A glutamate at the end of a helix is the most distinctive residue of this site, met by both an aromatic ring and a lysine from the starting binder. It belongs to the target, a YdhG-like domain-containing protein from Actinomycetes, and the binder is a 117-residue nanobody. Nothing here comes from a binding experiment: all structures and outcomes are computed predictions.

Target sequence: MPQKKTDATATALAKIAEWKDPYREIGERIHRVILDAVPELAPKMYYGAPGYAIGGQPPVLIFFRLDDDTFSLGLTEKAHHEVEEGSPHRLMQAAWVLTGIDDATEARIAEIVRRAVR

Starting nanobody: EVQLVESGGGLVQPGGSLRLSCAASGGTLTSNDNGWFRQAPGKEREFVAAIFPSKGKTAYADSVKGRFTISADNSKNTAYLQMNSLKPEDTAVYYCAKLSDDGNVDWGQGTLVTVSS

Co-folded model of the target and the binder:
Amino acid sequence: MPQKKTDATATALAKIAEWKDPYREIGERIHRVILDAVPELAPKMYYGAPGYAIGGQPPVLIFFRLDDDTFSLGLTEKAHHEVEEGSPHRLMQAAWVLTGIDDATEARIAEIVRRAVR
Amino acid sequence: EVQLVESGGGLVQPGGSLRLSCAASGGTLTSNDNGWFRQAPGKEREFVAAIFPSKGKTAYADSVKGRFTISADNSKNTAYLQMNSLKPEDTAVYYCAKLSDDGNVDWGQGTLVTVSS
Repeated sequence: MPQKKTDATATALAKIAEWKDPYREIGERIHRVILDAVPELAPKMYYGAPGYAIGGQPPVLIFFRLDDDTFSLGLTEKAHHEVEEGSPHRLMQAAWVLTGIDDATEARIAEIVRRAVR
Repeated sequence: EVQLVESGGGLVQPGGSLRLSCAASGGTLTSNDNGWFRQAPGKEREFVAAIFPSKGKTAYADSVKGRFTISADNSKNTAYLQMNSLKPEDTAVYYCAKLSDDGNVDWGQGTLVTVSS
């Protein structure tokens, strides 16, 4: 009977549960959106925050965290990055701050996640 | 390598109460993040409650908030889950867990709670 094992799903859920509303709800919904968008992703903790990696194995590609009432979704340098079509600059967006979540936001996150794993 | 042993499960009527204990040996539990998860037959294991000692915070699943209370006694290296106003849907095997930020978890063996009239 194993007593110790890696269980990043349990750890991620506990981390999200620590957050006050609305950030707990945002975290729970994003967790599901990521796993639904790319079923090959699985939780892998990233510097103490919920992270997501192919097969749950490094490298982590996507993460989100709450710091002092700032909820952010981020891509790591190992994710696939693209410049948005028609952009007048050479910046590639890799982080977003959220204050809430709705169906449109979830749809955008799913698109971000699918692109990140290419 | 901490070993966790849950106790206090059993059969209880709806509306009743139970207190679960998680005694730890071979390492510390109660000065670390720790919590309780549960698994009903045919369902995924779900989060119940956690305590984060360094942050002075507790967290609860919405389904148990107001009814369950997590606590710990550092002198006994023992965590507790006080479960009040129990409902049939609380029936599950309850697992104690020592959590770490890297995703490693030390699990207990589980203790069965059955809520039935």

Numbering runs sequentially along each chain, without an antibody scheme. The glutamate is target Glu18, and its partners are Phe52 and Lys55 in the binder's CDR2 loop. Binder framework residues Phe37, Phe47 and Trp107 lie along the same target helix, while binder Asp62 forms a salt bridge with target Arg24. The CDR3 loop runs beside the target's N-terminal residues.

## Step 1: G103D

Predicted affinity for the G103D variant goes up. Binder Gly103, in CDR3, offers only a backbone hydrogen bond to target Asp7. Aspartate keeps that bond, rests against target Thr6 and Ala8, forms a salt bridge with target Lys44 and hydrogen-bonds to the backbone of target Met45.

Nearby, binder Asp102 gains a hydrogen bond to target Thr11, and binder Asn104 loses one to target Thr6. The likely benefit is that a carboxylate now reaches a previously unused positive charge. G103D is carried forward.

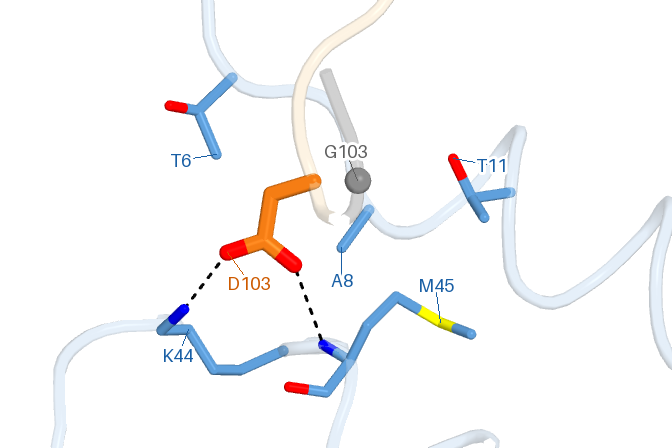
G103D, with the old residue in gray, the new side chain in orange, and target Thr6, Ala8, Thr11, Lys44 and Met45 in blue. The close-ups each come from a single predicted structure, whose polar contacts are dashed; the text follows the consensus of the predictions, so the two can differ.

## Step 2: F52L

F52L makes predicted binding much weaker. Binder Phe52 lies against target Glu18, and with leucine in its place the nanobody cannot be positioned reliably, so there are no new contacts to read. Leucine is also hydrophobic, which suggests that the broad, flat ring is what suits the glutamate's carbon stem. Phe52 stays.

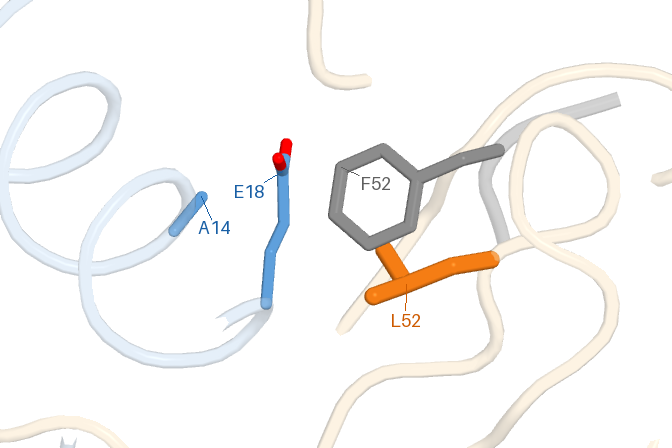
F52L, shown with target Ala14 and Glu18.

## Step 3: T58F and D103E

In the computational screen, T58F with D103E is predicted to strengthen binding. Binder position 58, in CDR2, makes no lasting contact as either threonine or phenylalanine. Binder Glu103 keeps the aspartate's salt bridge and hydrogen bonds, and its longer chain now lies against target Ala8, Thr11, Lys44 and Met45, leaving Thr6.

Elsewhere, binder Phe47 parts from target Ala14, binder Trp107 from target Asp7, and binder Asp102 from target Thr11. The glutamate's extra reach is a plausible source of the gain, but neither substitution is tested alone, so the credit belongs to the pair. Both are carried forward.

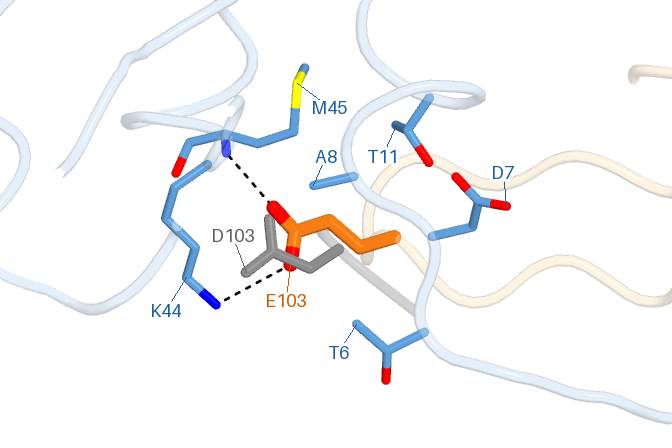
D103E, shown with target Thr6, Asp7, Ala8, Thr11, Lys44 and Met45.

## Step 4: L99V

In a word, the prediction for L99V is worse. Binder Leu99, in CDR3, only grazes target Ala14. Valine settles against that alanine, and binder Phe52 picks up target Ala17, so the contacts do not explain the decline. More contact does not always make a better design, and Leu99 stays.

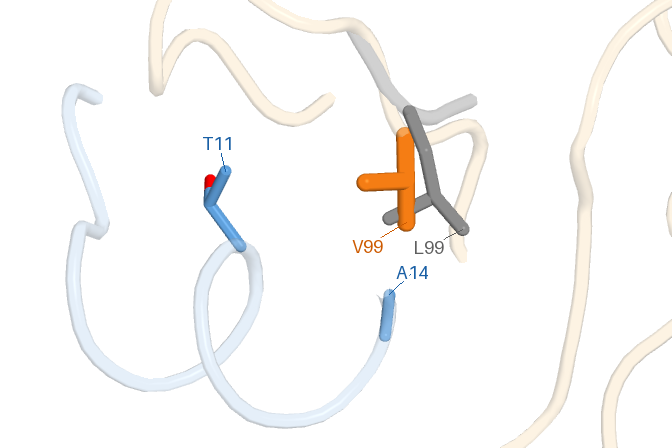
L99V, shown with target Thr11 and Ala14.

## Step 5: K57Q and E103N

K57Q with E103N is worth a look, because it severely impairs predicted binding. In the best design so far, binder Lys57 in CDR2 hydrogen-bonds to the backbone of target Glu18, and binder Glu103 pairs with target Lys44. The variant replaces both charged side chains with shorter, neutral amides and yields no trustworthy complex. Either loss could be responsible, or both, and neither substitution is kept.

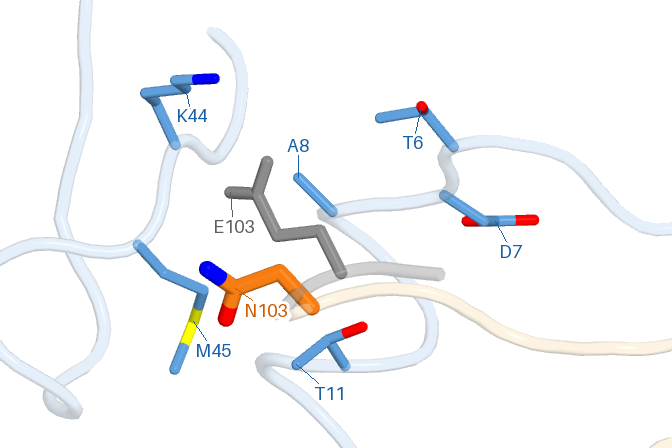
E103N laid onto the earlier design's pose, with target Thr6, Asp7, Ala8, Thr11, Lys44 and Met45.

## Step 6: D101H

Predicted affinity for the D101H variant stays about the same. Binder Asp101, in CDR3, forms a salt bridge with target Lys15 in the starting design, but by now it only brushes that lysine and target Thr11. Histidine makes no persistent contact, and binder Asp33 comes near the similarly charged target Glu18. There appears to be little to lose at position 101 here, and the aspartate remains.

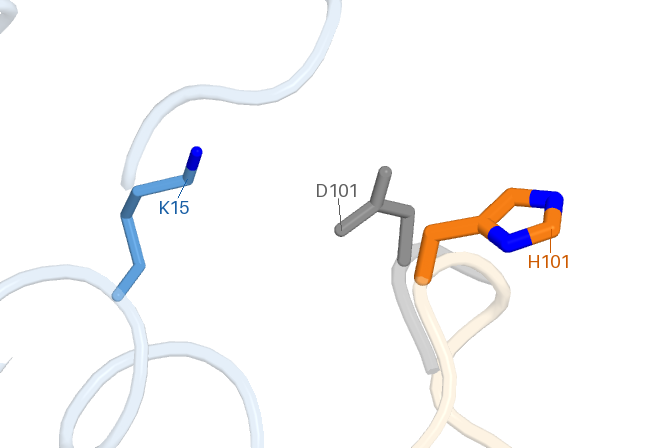
D101H, shown with target Lys15.

## Step 7: L99G

L99G makes modelled binding far weaker. Binder Leu99 hardly reaches target Ala14, yet without its side chain the nanobody finds no dependable placement. Since valine also does worse, leucine may serve to support the shape of CDR3. Glycine would remove that bulk and loosen the backbone, while valine would alter the fit less. Leu99 is retained.

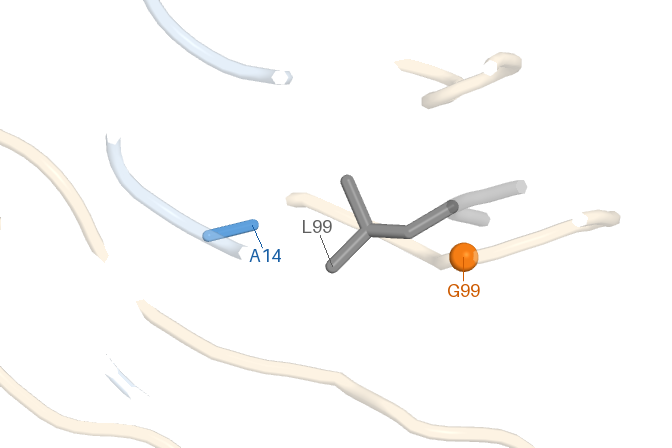
L99G, shown with target Ala14.

## Step 8: K57N

In the screen, K57N is predicted to weaken binding. Asparagine at binder position 57 still hydrogen-bonds to the backbone of target Glu18, and binder Phe52 gains contact with target Ala17, so the contacts give no clear cause. One possibility is that lysine's positive charge suits the exposed carbonyl oxygens at the end of the target helix. Lys57 stays.

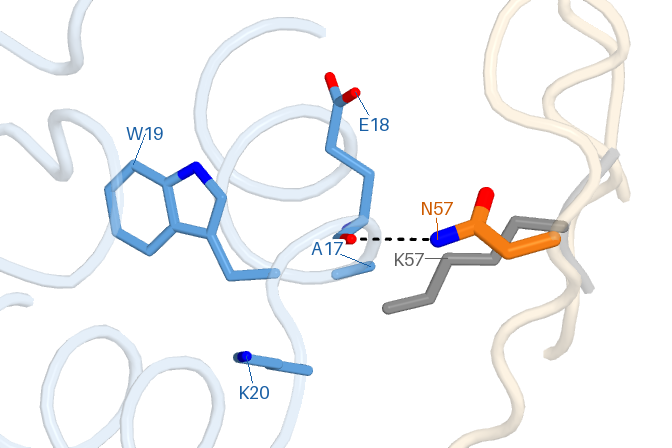
K57N, shown with target Ala17, Glu18, Trp19 and Lys20.

## Step 9: S100A

Summed up in a word, the computed effect of S100A is neutral. Serine and alanine at this CDR3 position both just skim target Thr11. The serine hydroxyl therefore seems to add little to the interface, and removing it brings no advantage. The substitution is not adopted.

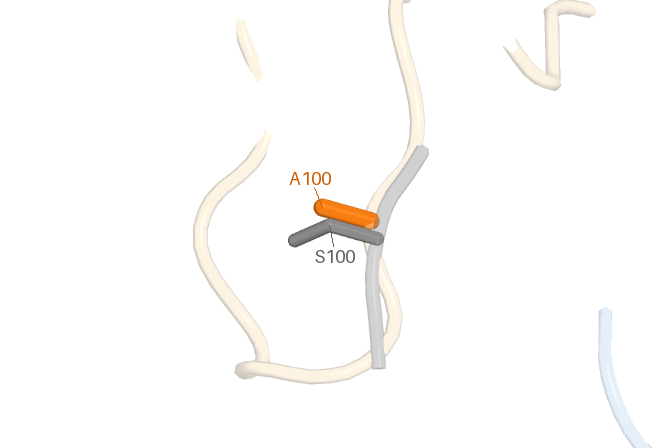
S100A, with no target residue close enough to be drawn.

## Step 10: K55H and A59Y

K55H with A59Y deserves a look, because it greatly impairs modelled binding. In CDR2, binder Lys55 lies along target Glu18 and forms a salt bridge with it, while binder Ala59 sits against target Ala17. The variant has no reliable bound structure.

Histidine is shorter than lysine and mostly uncharged at neutral pH, and tyrosine may be too large for the space an alanine fills. This step cannot separate the two explanations, and both substitutions are dropped.

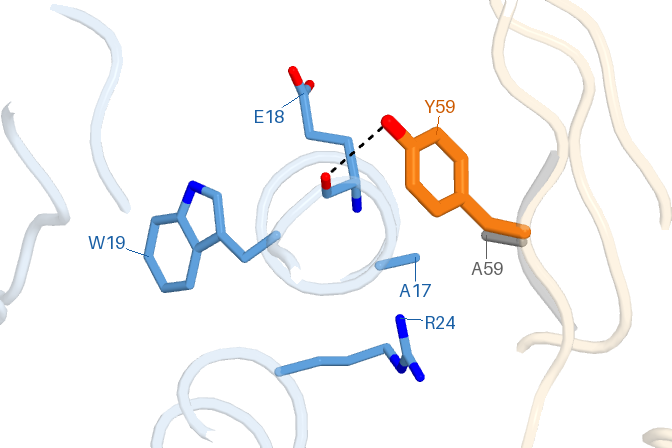
A59Y, shown with target Ala17, Glu18, Trp19 and Arg24.

## Step 11: N104K

Predicted affinity for the N104K variant rises. Binder Asn104, in CDR3, leans on target Lys4, whereas the lysine holds no consistent contact. Binder Trp107 gains a hydrogen bond to target Asp7 while giving up its backbone bond to target Gln3 and its contact with target Lys5. Binder Asp33 also comes close to target Glu18.

The gain may reflect a resettling around the target's N-terminus, although the contacts do not establish this. N104K joins the best design so far.

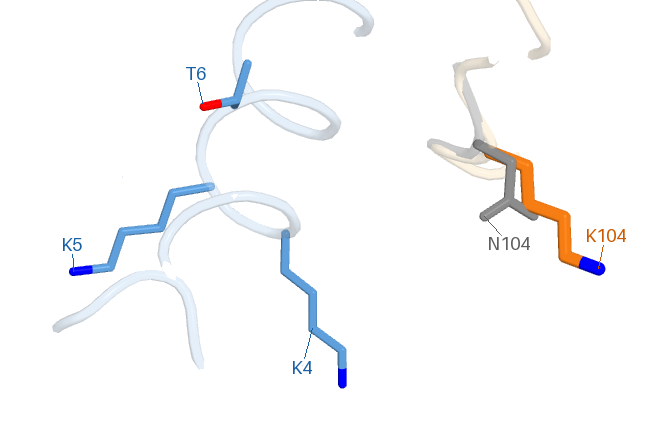
N104K, shown with target Lys4, Lys5 and Thr6.

## Step 12: E103Y

E103Y makes predicted binding weaker. Tyrosine at binder position 103 still touches target Thr11 and Met45, and it adds a backbone hydrogen bond to Thr11. However, it lacks the glutamate's salt bridge to target Lys44, its hydrogen bond to the Met45 backbone and its contact with target Ala8. This suggests that the spot rewards a carboxylate more than bulk. Glu103 stays.

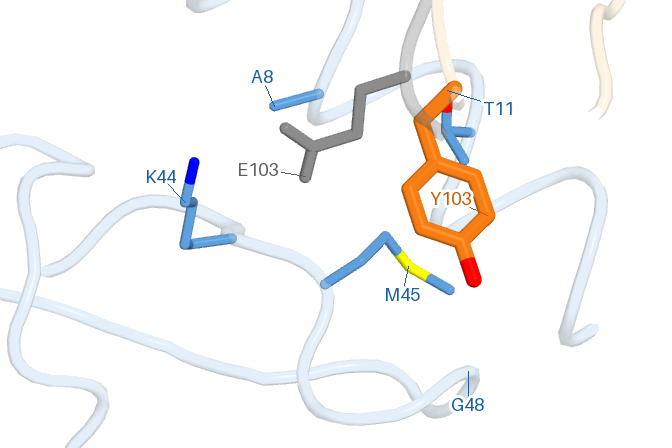
E103Y, shown with target Ala8, Thr11, Lys44, Met45 and Gly48.

## Step 13: K55H and V105R

In the screen, K55H with V105R is predicted to weaken binding sharply. Beforehand, binder Lys55 pairs with target Glu18, and binder Val105 in CDR3 rests on target Asp7. Afterward, the placement is too uncertain to show whether arginine reaches that aspartate.

Both variants containing K55H fare very poorly, which casts suspicion on losing the salt bridge. Each carries another substitution, though, so the cause remains open. Neither change is kept.

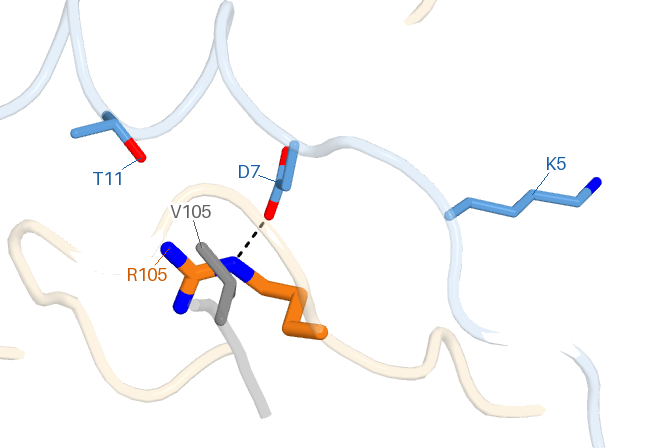
V105R, shown with target Lys5, Asp7 and Thr11.

## Step 14: D101E and V105I

For D101E with V105I, the one-word prediction is neutral. Binder Asp101 has its salt bridge to target Lys15 again in the best design so far, and glutamate preserves it. Isoleucine rests on target Asp7 just as valine does. Binder Lys55 loses its close packing with target Glu18 but keeps the charge pairing. These conservative substitutions seem to do the same jobs as the originals, and they are not carried forward.

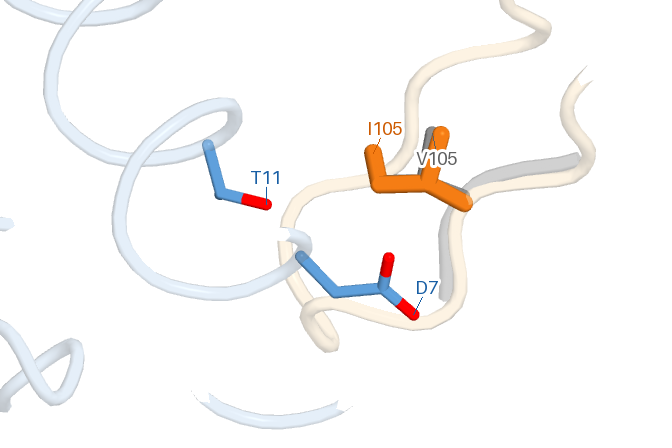
V105I, shown with target Asp7 and Thr11.

## Step 15: A59V

A59V is worth a look, because it strongly impairs predicted binding. Valine at binder position 59 touches target Ala17, as alanine does. Elsewhere, however, binder Lys55 no longer lies against target Glu18, and binder Asp62 loses its salt bridge with target Arg24. A reasonable inference is that the branched side chain acts as a wedge in a tight spot, disturbing contacts on either side. That also fits the poor result for the pair containing A59Y. Ala59 stays.

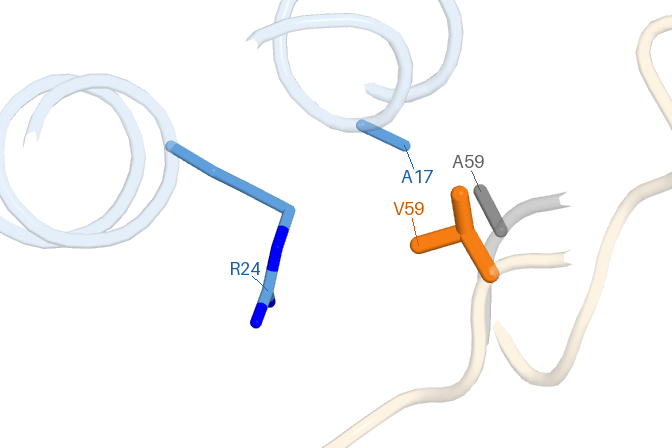
A59V, shown with target Ala17 and Arg24.

## Step 16: F52Y

Predicted affinity for the F52Y variant is about unchanged. Tyrosine keeps a ring against target Glu18 and adds a hydrogen bond to the backbone of target Ala14. Binder Phe47, Lys104 and Trp107 gain contacts with target Ala14, Thr6 and Lys5, respectively, and binder Asp33 no longer sits near Glu18.

These additions bring no clear benefit, perhaps partly because new hydrogen bonds only replace bonds to water. Set beside F52L, the result points to the aromatic ring as the important feature. Phe52 is retained.

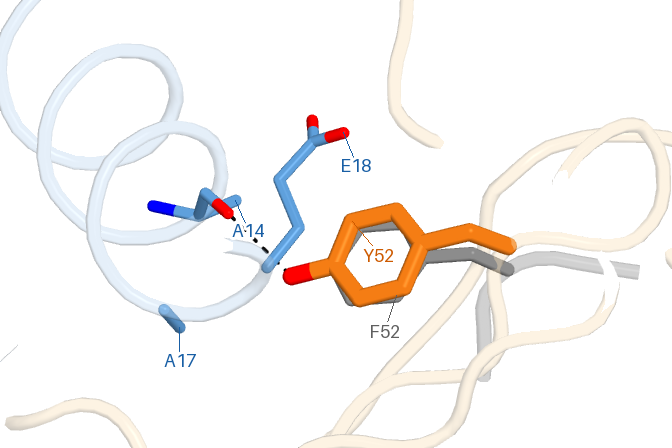
F52Y, shown with target Ala14, Ala17 and Glu18.

## The final design

The best design overall comes from step 11. It carries T58F, G103E and N104K relative to the start, and it is predicted to bind far better, with a confidently modelled interface.

Final sequence: EVQLVESGGGLVQPGGSLRLSCAASGGTLTSNDNGWFRQAPGKEREFVAAIFPSKGKFAYADSVKGRFTISADNSKNTAYLQMNSLKPEDTAVYYCAKLSDDEKVDWGQGTLVTVSS

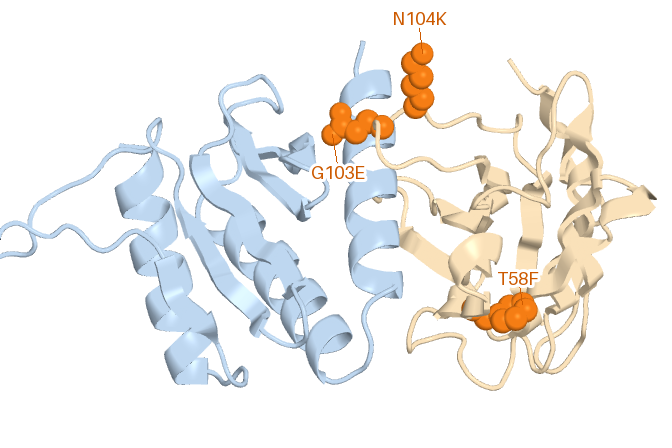
The whole final complex, with the target in pale blue, the binder in pale orange and the side chains that differ from the start as orange spheres.

## What this target wants

The predictions favor an acidic side chain at binder position 103, reaching target Lys44 and the backbone of target Met45. Around target Glu18, they favor an aromatic ring at binder position 52, lysine at 57 and probably lysine at 55, although that position is never changed alone. Binder position 59 does best as a small alanine against target Ala17, which leaves binder Asp62 paired with target Arg24. Framework residues Phe37, Phe47 and Trp107 of the binder cover the target helix, but their importance is untested.

Leucine at binder position 99 and lysine at 104 are also favored despite little direct contact, while positions 100 and 101 tolerate the substitutions tried. The changes to avoid, on these predictions, are removing the ring at 52, adding bulk at 59, shrinking the side chain at 99, and giving up the charges at 57, 103 and probably 55.